Client: Which surface of the target does my minibinder cover? The target is a DUF732 domain-containing protein from an unclassified Mycobacterium, possibly just one domain of it.

Target sequence: MQALTKQGITFTNLSDQTVVNAGHGVCQDWANGATLAQTLSDVQGALGLSDHNSGYFIGAATQSYCPQYVSKATQS

Starting binder: SNEFGPLGAYGQEMAKKASDETTVSVVSGYLASVFAVLVEVNGYSEDEAERVLYEEVEKIKNEKVKKRIREAVPSIRAAVLEMIAANN

In silico complex, binder last:
Amino acid sequence: MQALTKQGITFTNLSDQTVVNAGHGVCQDWANGATLAQTLSDVQGALGLSDHNSGYFIGAATQSYCPQYVSKATQS
Amino acid sequence: SNEFGPLGAYGQEMAKKASDETTVSVVSGYLASVFAVLVEVNGYSEDEAERVLYEEVEKIKNEKVKKRIREAVPSIRAAVLEMIAANN
Repeated sequence: MQALTKQGITFTNLSDQTVVNAGHGVCQDWANGATLAQTLSDVQGALGLSDHNSGYFIGAATQSYCPQYVSKATQS
Repeated sequence: SNEFGPLGAYGQEMAKKASDETTVSVVSGYLASVFAVLVEVNGYSEDEAERVLYEEVEKIKNEKVKKRIREAVPSIRAAVLEMIAANN
């Protein structure tokens, strides 16, 4: 999650565990065949990020936890 | 059919434009993270990482989004490199 800090993404009032769980949730969504739109909705609901920062989070989580899915966001 | 009264066609066009703008923003953030990891974690040069971004852009099926993101790749690269420099 160092990539999130370098982007300037901070999680006011959210525990580290909530952030980690959201990251694993991204990978679970990809494994279940979710679209980018569905994954975005889940991330924004859990973390309250902007569209751009949600995209950054999804990419960081995918690369960290489930790198086999890296092309899913662009293949939609 | 595709029409739901006088406002239906307008409403559908506005929803589509908003969806494309959201997709552009999300995909731009996604590719920024891909570029950042390639350069900082995987040891790619900036040019190699940029080439990867262009390869990912060509996988996009929505042609309006693809064009917008292709045009944005140089800006994504510049913003990420500035962020990296500021933290080092």

Consultant: A mostly helical one. The binder's first helix lies across target residues including Leu36, Leu40, Tyr56, Gly59 and Gln63. Its second helix and the following loop meet target Ser71 and Thr74, and its third helix reaches target Lys6 and Gln7. Every structure and outcome here is computed, and none is measured.

Client: The first candidate is Ile60Thr. In the binder's loop, Ile60 rests against target Thr74, and their backbones share a hydrogen bond. What happens?

Consultant: Predicted affinity is lower. Thr60 keeps no steady contact, and the binder shifts. Its Ser25 trades a hydrogen bond to the backbone of target His52 for packing against His52 and Gly55, its Val26 leaves target Leu40 and Asp51, and its Thr22 meets target Leu36. The larger, nonpolar isoleucine probably helps seat the loop.

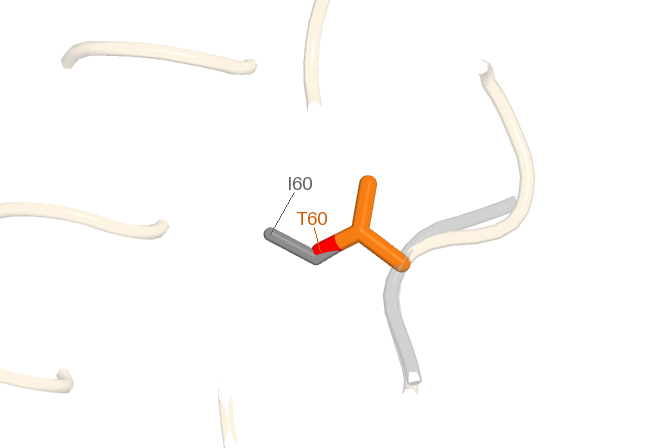
Ile60Thr, with the old side chain gray and the new one orange; target residues, blue in close-ups, are too distant to appear here. Throughout, dashed lines are the polar contacts of just the one model drawn; only those that persist from model to model count as bonds in the text.

Client: What about Lys59Ile? That lysine, in the second helix, hydrogen-bonds to target Ser71.

Consultant: It brings a large predicted loss, and the binder cannot be placed with confidence. Isoleucine's side chain cannot make that bond, which may be part of the cause.

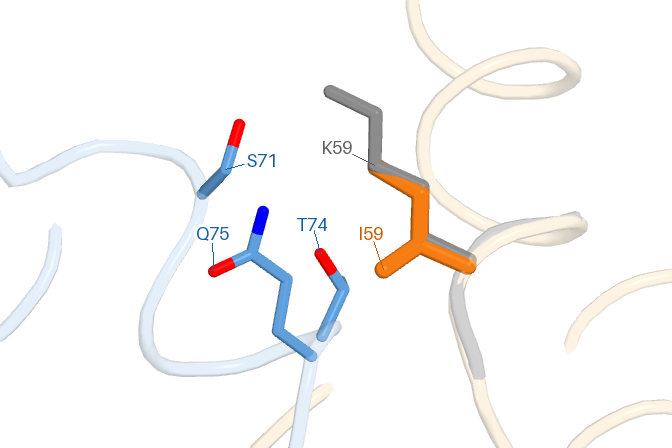
Lys59Ile overlaid on the earlier pose, with target Ser71, Thr74 and Gln75.

Client: And Lys61Ala? This loop lysine only grazes target Thr74, Gln75 and Ser76.

Consultant: The candidate is predicted to bind much more weakly. Ala61 has no lasting contact, and the binder shifts as it does with Ile60Thr. Such light contacts hardly explain a loss this large.

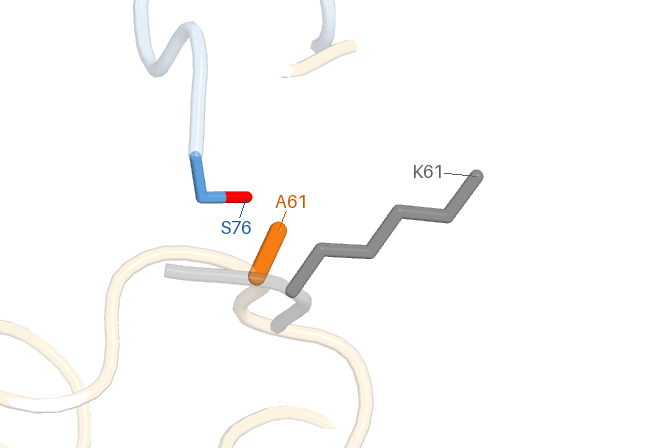
Lys61Ala, with target Ser76.

Client: In the third helix, Met83 lies against target Lys6 and Gln7. How does Met83Trp fare?

Consultant: Predicted affinity is about the same, so the start remains the working design. Trp83 packs against Gln7 alone, and binder Asn87 loses its hydrogen bond to the backbone of target Lys6. The extra bulk seems to buy nothing.

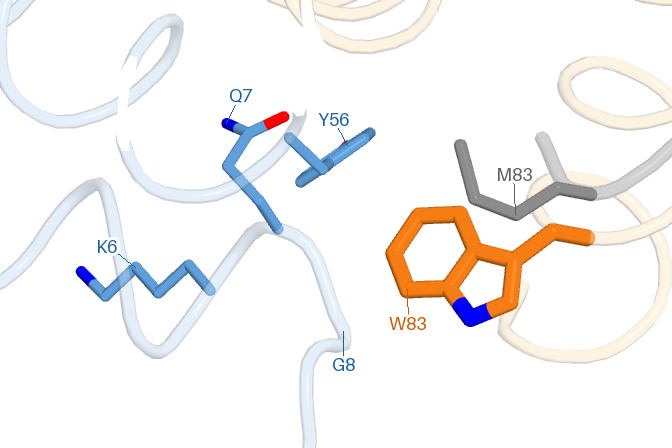
Met83Trp, with target Lys6, Gln7, Gly8 and Tyr56.

Client: Leu31, in the first helix, just brushes target Thr74. What does Leu31Thr do?

Consultant: Predicted affinity is far lower, with no reliable pose. The contacts don't account for that. Threonine is more polar and less suited to helices, so it may unsettle the binder's own fold.

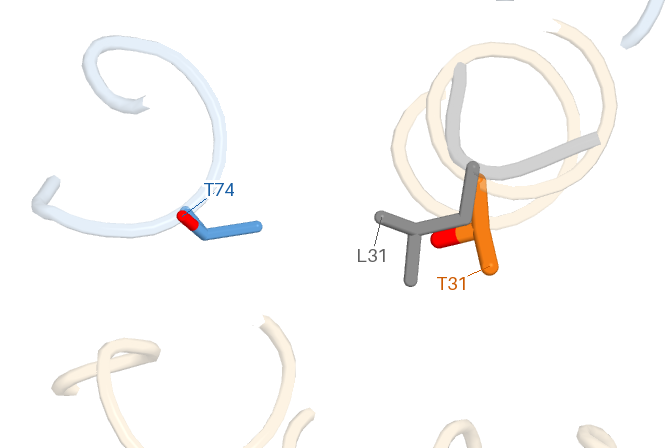
Leu31Thr overlaid on the earlier pose, with target Thr74.

Client: On the same helix, Ser28 makes faint contact with target His52. What about Ser28Ala?

Consultant: That is a large predicted loss. Ala28 gains packing against target Tyr56, but the same shift appears, taking binder Val26 off target Leu40 and Asp51. The new contact apparently cannot make up for the altered seating.

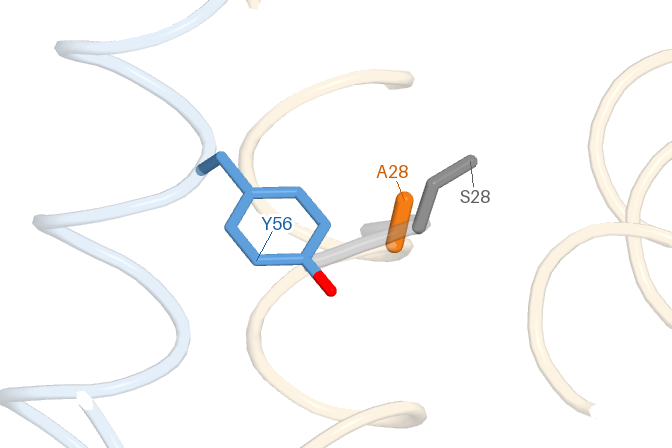
Ser28Ala, with target Tyr56.

Client: Further along that helix, Glu40 leans on target Lys6 and forms a salt bridge with it. And Glu40Asp?

Consultant: Predicted binding is essentially unchanged, and the replacement is not kept. The shorter Asp40 loses the packing but retains the salt bridge, suggesting that either acid can serve.

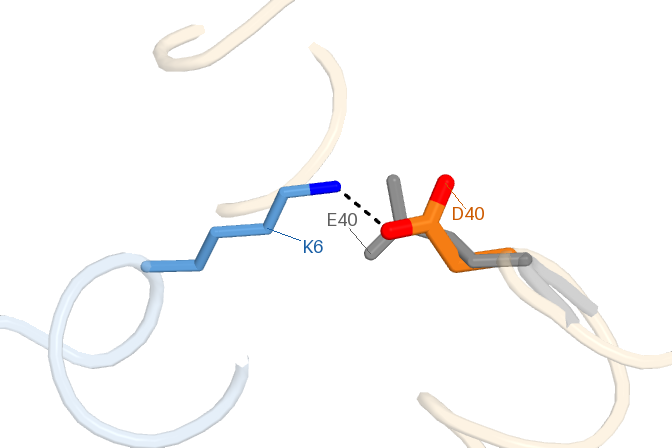
Glu40Asp, with target Lys6.

Client: What of Val34Tyr? That first-helix valine lightly touches target Gln63 and Val70.

Consultant: It is predicted to bind far more weakly, and no dependable pose emerges. There is probably too little room for an aromatic ring.

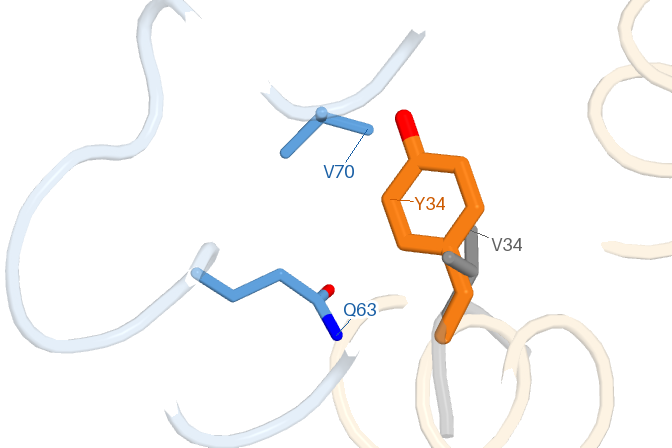
Val34Tyr overlaid on the earlier pose, with target Gln63 and Val70.

Client: Back at binder Met83, against target Lys6 and Gln7, what does Met83Ser give?

Consultant: Predicted affinity holds about level, and methionine stays. Ser83 scarcely reaches either residue. With both a large and a small replacement tolerated, this packing seems to contribute little.

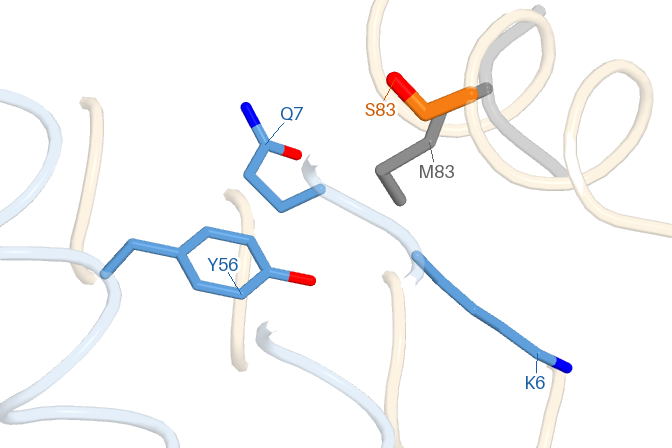
Met83Ser, with target Lys6, Gln7 and Tyr56.

Client: And Lys61Asn, at the loop lysine that skims target Thr74 through Ser76?

Consultant: The predicted loss is large. Asn61 has no stable contact, and the binder shifts as before. Polarity alone does not appear to substitute for lysine.

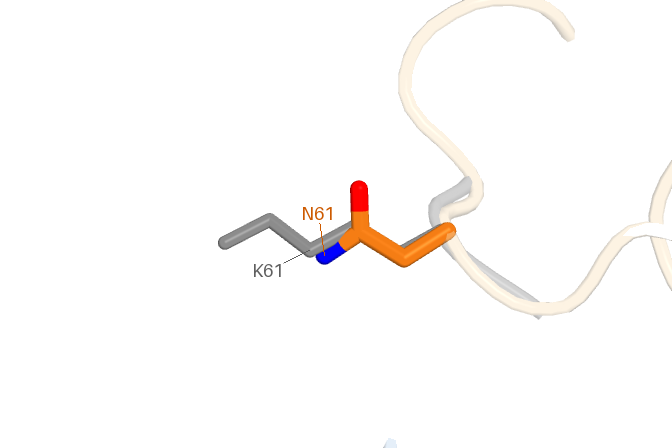
Lys61Asn, with no target residue near enough to be drawn.

Client: Ser33, in the first helix, sits against target Tyr56 and Gly59 and hydrogen-bonds to target Gln63 through both backbone and side chain. How does Ser33Asn do?

Consultant: Predicted affinity is much lower. Asn33 packs against target Ala60 and Gln63 without those bonds, and the same shift follows. Target Gly59 has no side chain and lets a helix come close, so a larger residue may push the two apart.

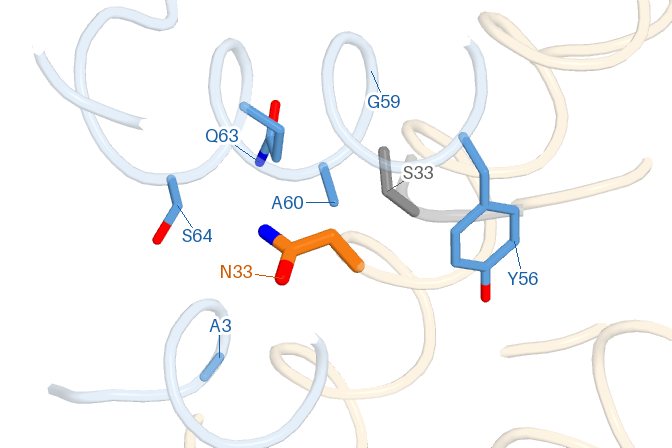
Ser33Asn, with target residues including Tyr56, Gly59, Ala60 and Gln63.

Client: What about Ser33Phe, replacing that same serine beside target Tyr56, Gly59 and Gln63?

Consultant: This candidate is predicted to bind much more weakly, and its placement is uncertain. Polar and nonpolar replacements both suffer, which points to size as the likely problem.

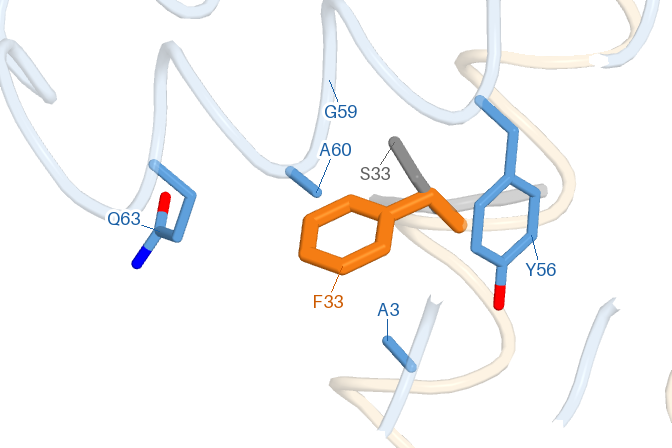
Ser33Phe, with target Ala3, Tyr56, Gly59, Ala60 and Gln63.

Client: How about Lys61His, where the lysine grazes the target's last three residues?

Consultant: Predicted affinity is far lower. His61 only brushes target Gln75, and the shift recurs. Since alanine, asparagine and histidine all fall short, lysine's length or positive charge may matter, though the contacts don't show how.

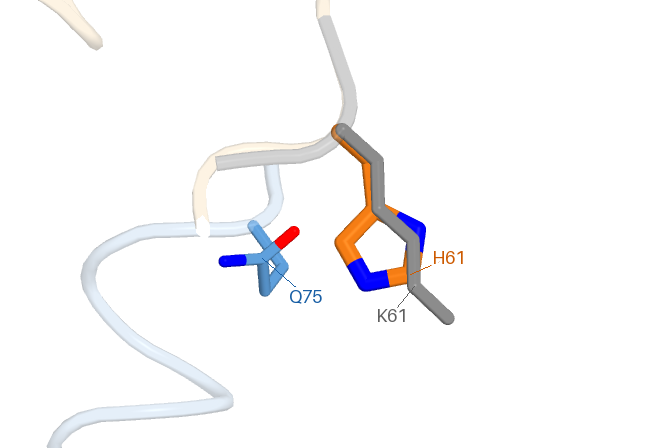
Lys61His, with target Gln75.

Client: Ser25, in the first helix, hydrogen-bonds to the backbone of target His52. What does Ser25Met do?

Consultant: It gives a large predicted loss and no trustworthy pose. Methionine's side chain cannot make that bond and may also crowd the target, and this candidate cannot separate the two effects. The working design is still the start.

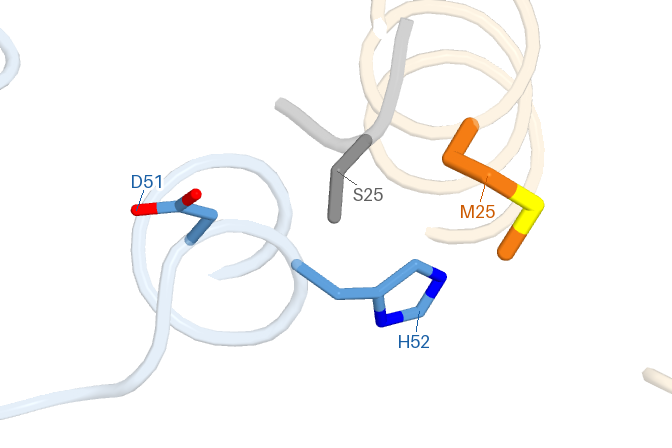
Ser25Met overlaid on the earlier pose, with target Asp51 and His52.

Client: Ala18, in a loop before that helix, has no steady contact with the target. What about Ala18Leu?

Consultant: It is predicted to bind more tightly and becomes the working design. Leu18 packs against target Leu36, Ala37 and Leu40. The longer side chain likely covers more of the hydrophobic patch that binder Val26 already touches.

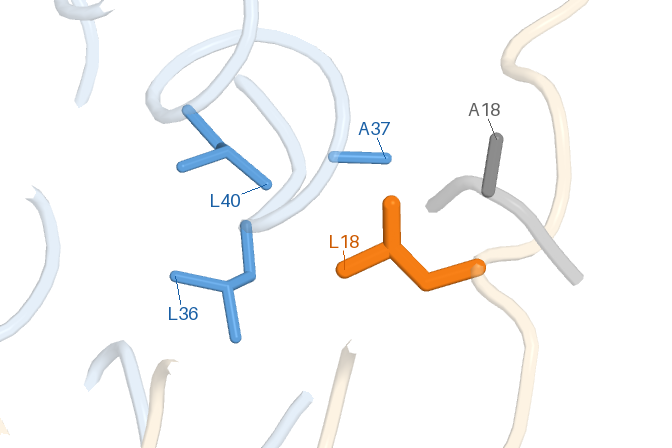
Ala18Leu, with target Leu36, Ala37 and Leu40.

Client: With Leu18 in place, what does Ser33Gly do? It removes the serine that meets target Tyr56 and Gly59 and bonds to Gln63.

Consultant: That is a predicted gain, and it joins the working design. Gly33 itself only skims target Tyr56, Gly59 and Ala60. However, binder Gly29 gains a backbone-to-backbone hydrogen bond with target Tyr56, and binder Val34 settles against target Gly59 and Val70. Removing the side chain probably lets the helix sit closer, which fits the losses with asparagine and phenylalanine. Binder Ser25 loses its bond to target His52 here too, so that bond seems dispensable.

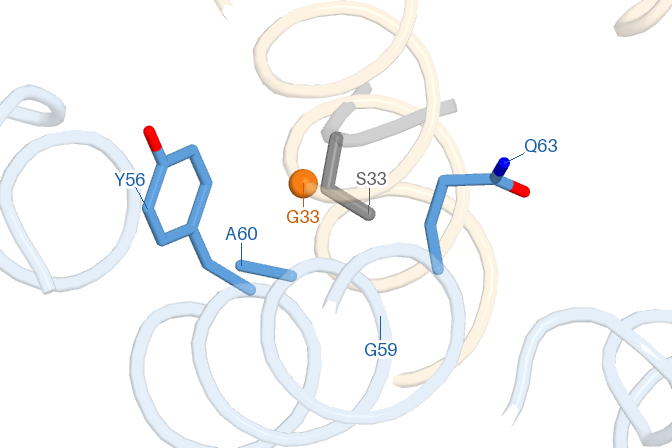
Ser33Gly, with target Tyr56, Gly59, Ala60 and Gln63.

Client: Which design comes out best overall?

Consultant: The one carrying Ala18Leu and Ser33Gly. It is predicted to bind far more tightly than the start, with a confidently modelled interface.

Final binder: SNEFGPLGAYGQEMAKKLSDETTVSVVSGYLAGVFAVLVEVNGYSEDEAERVLYEEVEKIKNEKVKKRIREAVPSIRAAVLEMIAANN

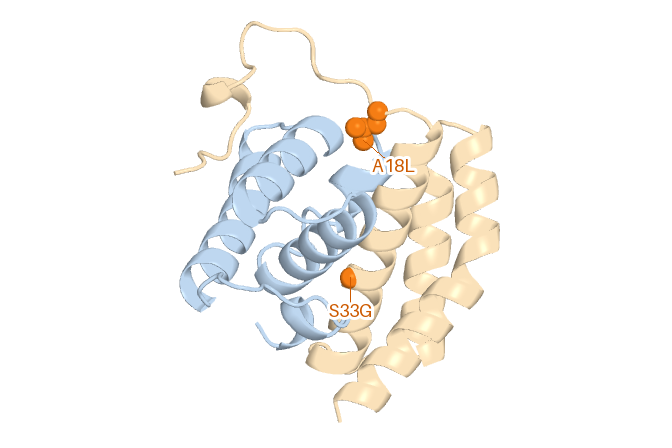
The whole final complex, with the target pale blue, the binder pale orange and the replacements Ala18Leu and Ser33Gly as orange spheres.

Client: So what does this target want from a binder?

Consultant: The predictions favor a helix lying close against target Gly55, Tyr56 and Gly59, with glycine at binder position 33 and a compact valine at 34. They also favor nonpolar side chains, binder Leu18 and Val26, over target Leu36 and Leu40. Near the target's C-terminal end, they prefer binder Lys59 as a hydrogen-bond donor, Ile60 for packing, and Lys61. Either acid at binder position 40 pairs with target Lys6, and position 83 tolerates very different sizes.

In the final model, binder Tyr30 also packs between target Ile58, Val70 and Ala73, and binder Phe4 covers a patch around target Val26 and Val43, though no candidate tests either.

The predictions argue against bulk at binder positions 25, 33 and 34. They also warn against assuming that a light contact is free to change, since every replacement of binder Ser28, Leu31 or Lys61 brings a large predicted loss.